Designing a minibinder against Smu12A

Target sequence, Smu12A: MRQHHHRRDASEAAEWFAGRLPEGWFTGDPTVTVDREEITVIGTLPDVEGESEARASGRAAKFREETRGERMRIADEAQDRFGRKVSWGVQVRSGDKTERIMFTHIAVPVMTRLKQPERQVLDTLVDAGVARSRSDALAWSVRLVGQHADEWLAKLRDAMQAVDDLRAEGPGV

Starting binder sequence: SKLRRIYEGALFFKILAELIYDEAMKQLKENGTEENLQKFKKNHSKMYKQTVKNYEEEIAEEEAKQ

Predicted starting complex, target first:
Amino acid sequence: MRQHHHRRDASEAAEWFAGRLPEGWFTGDPTVTVDREEITVIGTLPDVEGESEARASGRAAKFREETRGERMRIADEAQDRFGRKVSWGVQVRSGDKTERIMFTHIAVPVMTRLKQPERQVLDTLVDAGVARSRSDALAWSVRLVGQHADEWLAKLRDAMQAVDDLRAEGPGV
Amino acid sequence: SKLRRIYEGALFFKILAELIYDEAMKQLKENGTEENLQKFKKNHSKMYKQTVKNYEEEIAEEEAKQ
Repeated sequence: MRQHHHRRDASEAAEWFAGRLPEGWFTGDPTVTVDREEITVIGTLPDVEGESEARASGRAAKFREETRGERMRIADEAQDRFGRKVSWGVQVRSGDKTERIMFTHIAVPVMTRLKQPERQVLDTLVDAGVARSRSDALAWSVRLVGQHADEWLAKLRDAMQAVDDLRAEGPGV
Repeated sequence: SKLRRIYEGALFFKILAELIYDEAMKQLKENGTEENLQKFKKNHSKMYKQTVKNYEEEIAEEEAKQ
């Protein structure tokens, strides 16, 4: 059917969605992210002054249900045009906070083999109930690394400098 | 060099283990049980010590080849 060695060019996806999405769904242009597996479209729902968190959540749920048919049609068009499935979400303002609510998440399998020490890290998280499974623990760890990327990289650079300083004595040189 | 890679791995592990510990403790304090919190502290400490010991042994073995 379709060849996937080189997925269809999706560089115009953000502009296409901006023109294709019904007016009145979102305020402003949607946030469109493209990767190998999917196009993610997140739109900001209109603000409602003084809206409680519970009411905002209900409004997002209503939007999700009422737009399901048209979202499916748009996603089919995007798949034909760009060769990717579409994942939808919204941002909803509640007070001084903005909450991102994803309607769908495409999870893709990633194959790897872990030696006993890495497995024990995951099992420690599972045994304590932090994660539901080894796969969940791995995903949890990747998210944690991403959330702390700048701090993590700075700590690593500092630690690598300390190693380099110790090796200036030349343990086998 | 191989020895440098082993040191790099040990440092990666120590930094990541600290991040994992802090976040898991936060989640367990908010949404876990005291029993799971204490189990995590014990098991994480045991896993950390064993892994550091394994790296120390690997370093010693590689240095002995020099």

Nothing here has been measured; every structure and every effect on binding is a computed prediction.

Round 1. The predicted consequence of the binder substitutions E8->D and L16->R is weaker binding than the starting design, our first reference. There, E8 lies against target M160 and L16 against target W152; the variant cannot be placed reliably. Shortening one side chain or giving the other a charge could spoil that packing. Neither substitution is kept.

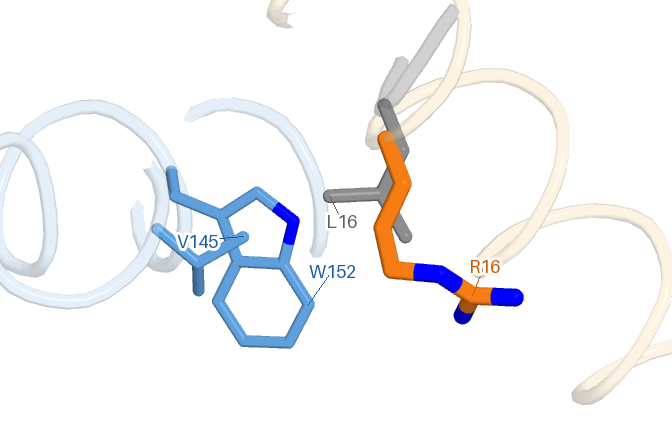
L16->R beside target V145 and W152, with the old side chain gray, the new one orange and target residues blue. Each close-up shows one of several predicted models, with close polar atoms joined by dashes; the description keeps to bonds found in a majority of the models.

Round 2. With F13->W, L28->K and M47->A, modelled binding deteriorates relative to the reference, which stands. F13 has no stable target contact, but L28 meets target A128 and V130, and M47 meets target V121. No dependable complex emerges, perhaps because one nonpolar contact receives a charge while another loses most of its side chain.

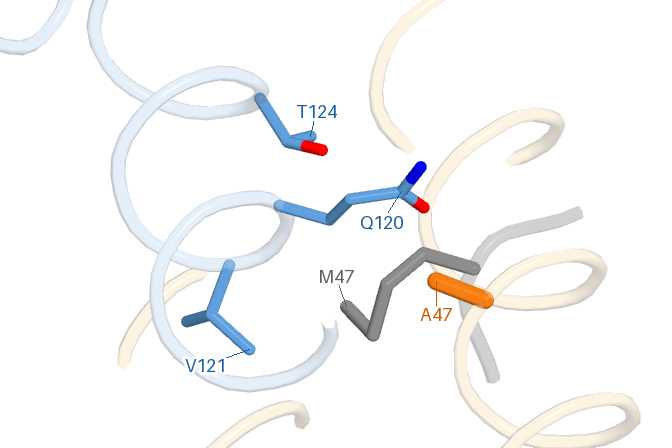
M47->A overlaid on the reference pose, with target Q120, V121 and T124.

Round 3. Checked in silico, R4->Y, E8->M and L16->V look like a wash and are set aside. Y4 gives up arginine's salt bridge to target D164 and only grazes target M160. M8 reaches target L156 as well as M160, while V16 trades target W152 for V145. The added nonpolar packing may offset the lost charge pair.

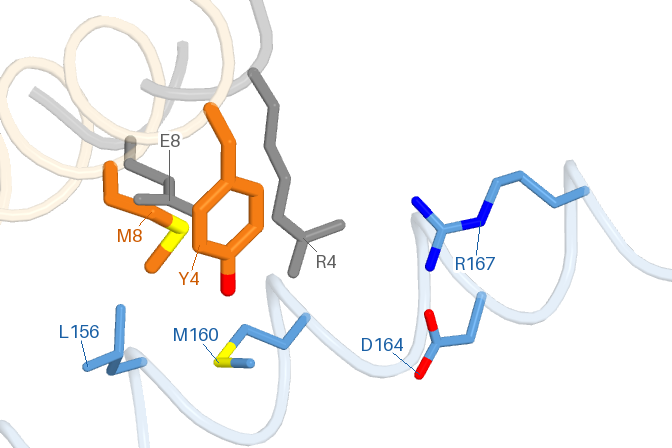
R4->Y and E8->M with target L156, M160, D164 and R167.

Round 4. The expected result of S1->D and H44->N is preserved binding, and the reference stays. Position 1 loses a faint contact with target R167, position 44 skims target T124 before and after, and binder I20 picks up target L125. Both substituted residues engage the target only lightly, which probably explains the tolerance.

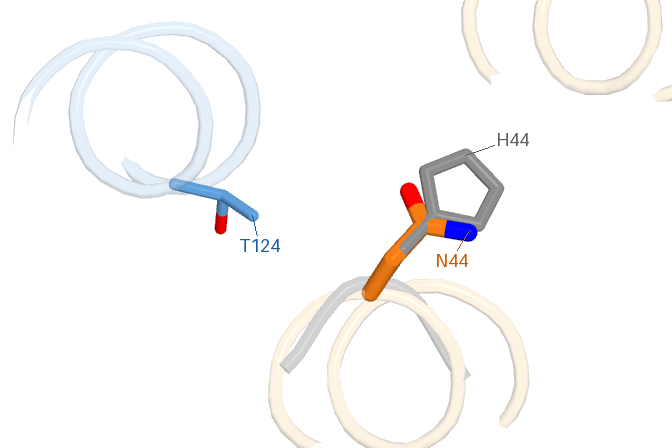
H44->N next to target T124.

Round 5. For I20->L and A24->W, predicted binding falls below the reference, so both are dropped. I20 originally rests on target W140, and A24 brushes target L125, V130 and W140. The variant has no well-defined bound position. Tryptophan may be too bulky for the space alanine occupies, though the leucine could also contribute.

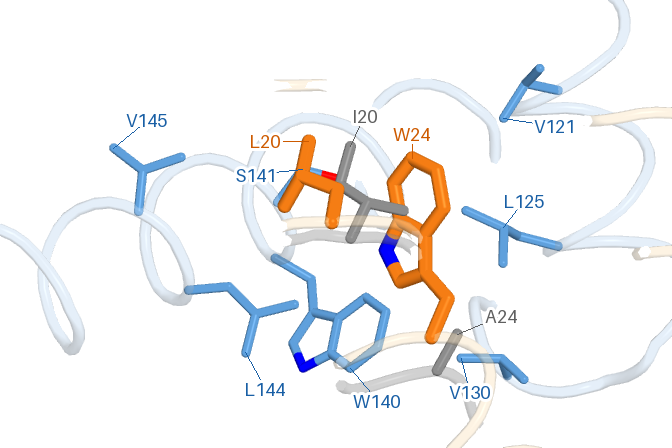
A24->W and I20->L among target residues including L125, V130, W140 and L144.

Round 6. In silico, L11->Y and A17->M look like a large upgrade. Y11 keeps leucine's contact with target A159 and extends to target V163, one helical turn along. M17 just reaches target V121, where alanine had no lasting contact. Binder Y7 also gains target M160, and binder M47 gains target T124. The larger side chains plausibly cover more nonpolar surface, but their shares cannot be separated. This variant becomes the reference.

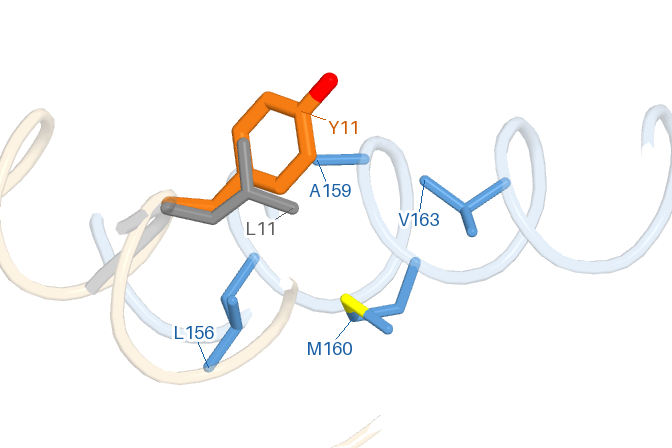
L11->Y with target L156, A159, M160 and V163.

Round 7. The predicted consequence of E18->Q and I20->L is greatly weakened binding, and neither is retained. In the reference, E18 has no regular partner, whereas I20 sits against target W140 and L144. As in round 5, a variant carrying L20 cannot be positioned with confidence. Leucine branches farther from the backbone than isoleucine and may fit poorly here, although it is never tested alone.

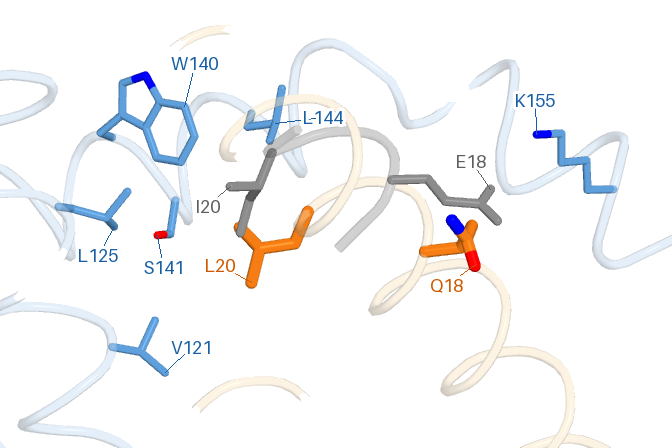
I20->L and E18->Q with target residues including W140, L144 and K155.

Round 8. With F12->M, I20->K and E23->L, modelled binding deteriorates sharply, leaving the reference in place. F12 contacts target W152, and both I20 and E23 contact target W140 and L144. The variant yields no trustworthy complex. Burying a lysine charge against these hydrophobic residues is a likely cost, but three contacts change at once.

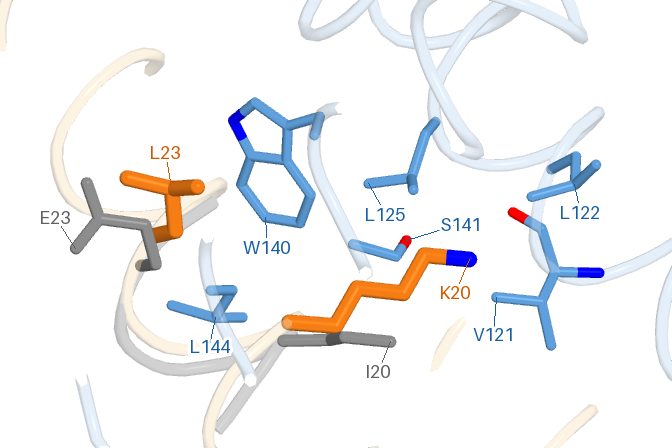
I20->K and E23->L overlaid on the reference pose, near target L125, W140 and L144.

Round 9. Checked computationally, F12->T, K41->E and N54->K look like an upgrade, and all three enter the reference. Where F12 leaned on target W152, T12 only skims target W152 and L156, and binder L16 now settles against that tryptophan. Binder I20 loses target L144, and binder K39 loses its hydrogen bond to the target D127 backbone. Positions 41 and 54 remain off the interface. These contacts do not clearly explain the gain.

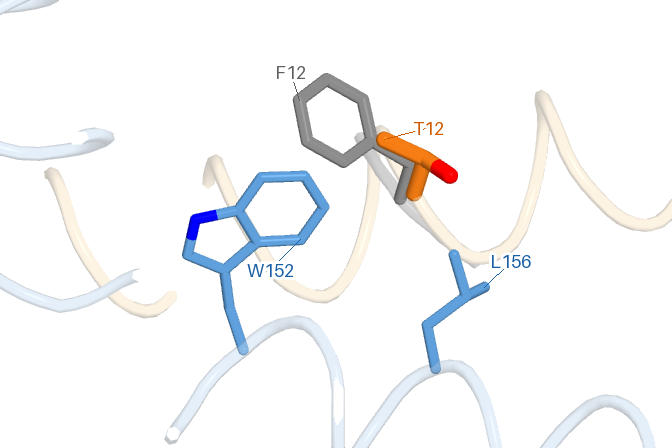
F12->T beside target W152 and L156.

Round 10. The expected effect of R4->Y and Y11->G is much weaker binding, so the pair is discarded. Y4 keeps target M160 but loses the salt bridge to target D164. G11 abandons target A159 and V163, and binder Y7 loses target M160. Since R4->Y is tolerated alongside other substitutions in round 3, suspicion falls on glycine, which removes the packing surface and tends to destabilize helices.

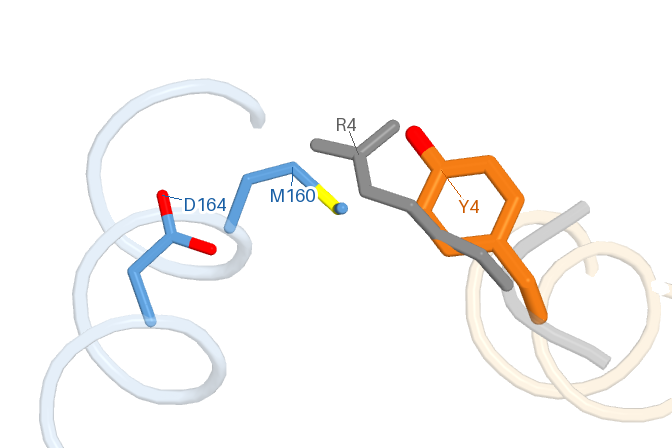
R4->Y with target M160 and D164.

Round 11. For E23->F and N43->H, predicted binding drops far below the reference, which is retained. E23 lies along target W140 and L144, while N43 only grazes target T124; the variant's placement is uncertain. Glutamate can pack with its methylene groups while keeping its charged tip in water, an arrangement a rigid phenyl ring may be unable to replace.

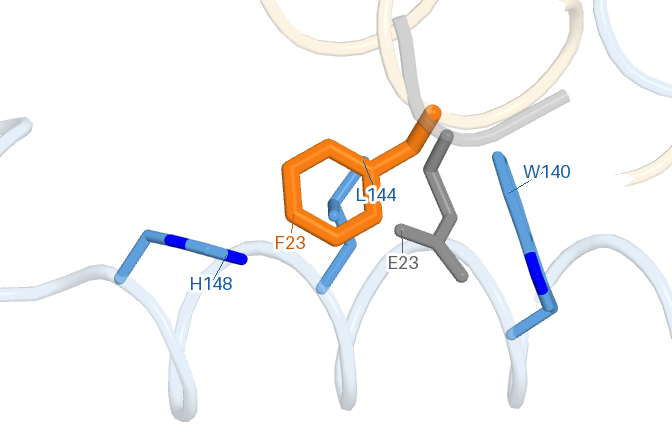
E23->F with target W140, L144 and H148.

Round 12. In silico, I15->W and E23->W look like a severe downgrade and are not adopted. I15 nestles among target W152, K155 and L156, and E23 against target W140 and L144. With tryptophans at both positions, no convincing bound arrangement appears. Crowding at position 15 is plausible, as is a cost of again making position 23 hydrophobic.

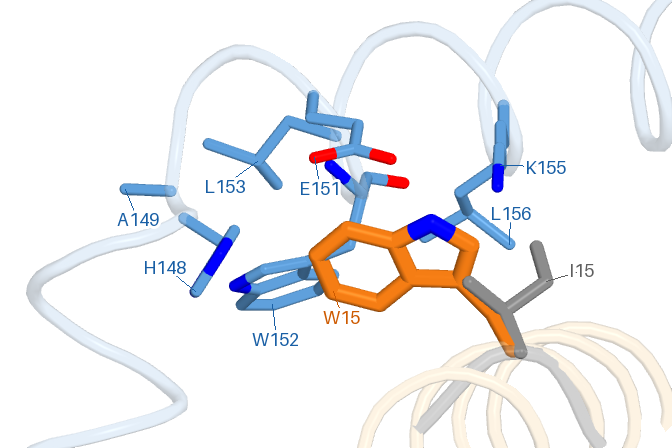
I15->W overlaid on the reference pose, with target residues including H148, W152, K155 and L156.

Round 13. The predicted consequence of A10->Y and F13->Y is strengthened binding, and both pass into the reference. Neither position holds a target contact before or after. Elsewhere, binder M17 settles onto target V121, binder K39 regains its hydrogen bond to the target D127 backbone, and binder L28 loses target A128. The benefit may be indirect, perhaps through how the binder's helices sit together.

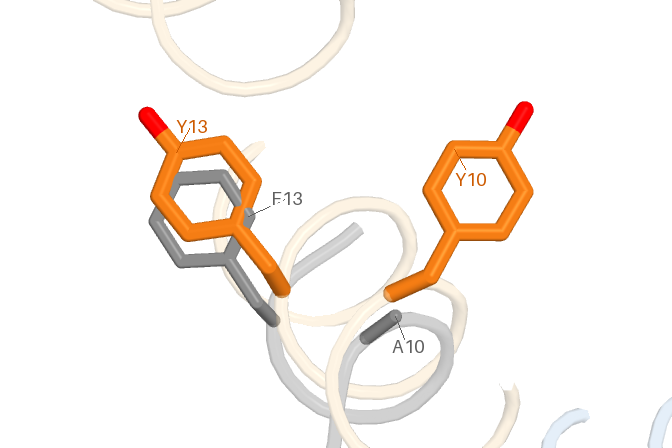
A10->Y and F13->Y, with no target residue near enough to draw.

Round 14. With I20->Y, Q27->W and Q66->Y, modelled binding is essentially unchanged, and the reference holds. Y20 keeps target W140, adds target V121 and L125, and hydrogen-bonds to the backbone of that valine. W27 exchanges glutamine's hydrogen bond and packing with target W140 for contact with target G129 and V130. Position 66 stays unengaged. Position 20 can thus accept a larger ring in this setting, possibly with gains there balancing losses at 27.

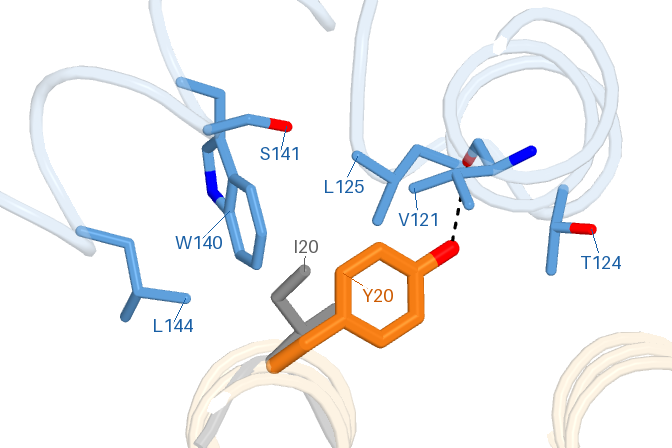
I20->Y among target residues including V121, L125 and W140.

Round 15. Checked in silico, L16->V and H44->F look neutral and are not carried forward. V16 meets target W152 as leucine does. F44 turns a glancing contact with target T124 into packing, while binder A24 loses target W140. Together with round 3, this suggests that a smaller hydrophobic residue suffices at position 16.

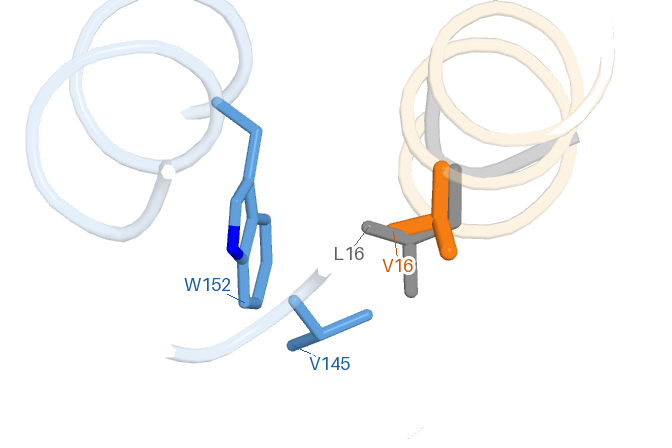
L16->V beside target V145 and W152.

Round 16. The expected result of K39->R and M47->L is preserved binding, with no change of reference. R39 reproduces lysine's packing and backbone hydrogen bond with target D127. L47 keeps target Q120 and V121 but lets go of target T124. Each substitution conserves the side chain's general chemistry, which seems to be enough.

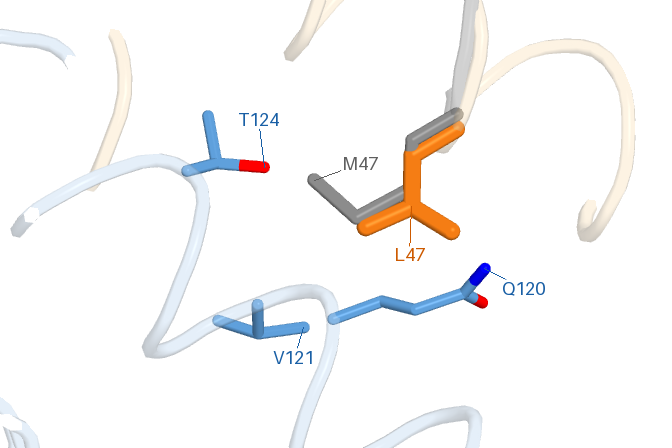
M47->L with target Q120, V121 and T124.

Round 17. For L16->R and I20->A, predicted binding deteriorates greatly, and the reference remains. L16 normally covers target W152 and I20 covers target W140, but the variant finds no reliable seat. Adding a charge at one tryptophan and removing bulk at the other probably undermines hydrophobic packing at both.

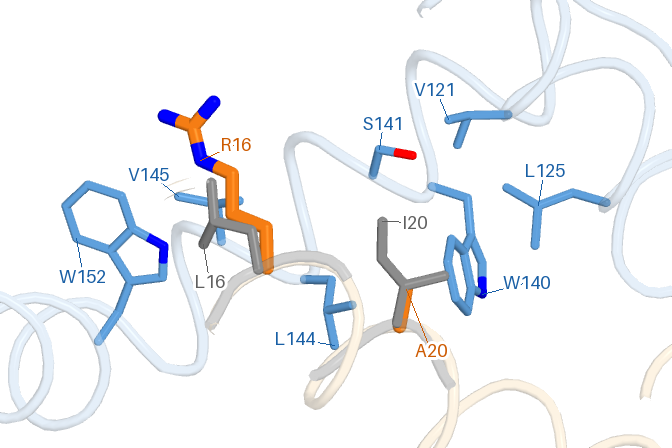
I20->A and L16->R with target residues including W140, L144, V145 and W152.

Round 18. Assessed computationally, A24->F and F40->S look like a major downgrade and are rejected. A24 touches target V130 and W140, whereas F24 meets target V121, L125 and W140. S40 loses phenylalanine's hold on target T124 and A128. The binder shifts: its M17 leaves target V121, its L19 moves from target L144 to E151 and W152, and its I20 from target W140 to L144. Added bulk at 24, lost support at 40, or both may displace it.

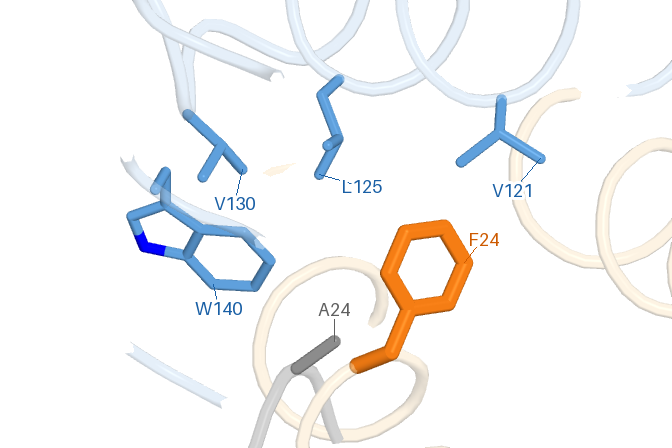
A24->F with target V121, L125, V130 and W140.

The best design overall is that of round 13, predicted to bind far better than the start and modelled with a confident interface. It carries A10->Y, L11->Y, F12->T, F13->Y, A17->M, K41->E and N54->K.

Final binder sequence: SKLRRIYEGYYTYKILMELIYDEAMKQLKENGTEENLQKFEKNHSKMYKQTVKKYEEEIAEEEAKQ

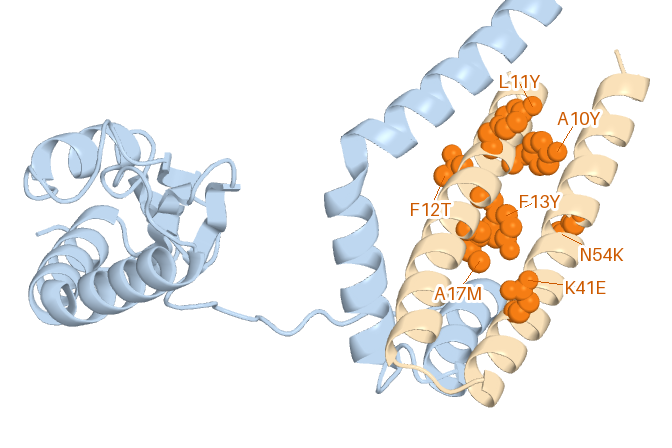
The final complex, with the target pale blue, the binder pale orange and side chains that differ from the start as orange spheres.

Against Smu12A, the predictions favor a long, mostly nonpolar face on the binder's first helix. Aromatic Y7 and Y11 cover target A159, M160 and V163, flanked by a seemingly replaceable salt bridge from R4 to target D164. Aliphatic I15 and either leucine or valine at 16 meet target W152, M17 meets target V121, and L19 meets target L144 and H148. Around target W140, the favored binder residues are isoleucine or possibly tyrosine at 20, glutamate at 23, a small alanine at 24 and a hydrogen-bonding glutamine at 27, with L28 on nearby target V130. The second helix adds hydrophobic F40 and M47 over target V121, T124 and A128, while N36 and K39 hydrogen-bond to the target backbone.

The predictions disfavor variants with positive charge at binder positions 16, 20 or 28, leucine or alanine at 20, hydrophobic replacements at 23, large rings at 15 or 24, or very small residues at 11, 40 or 47. Because every substitution is tested in company, these preferences are inferences from combinations.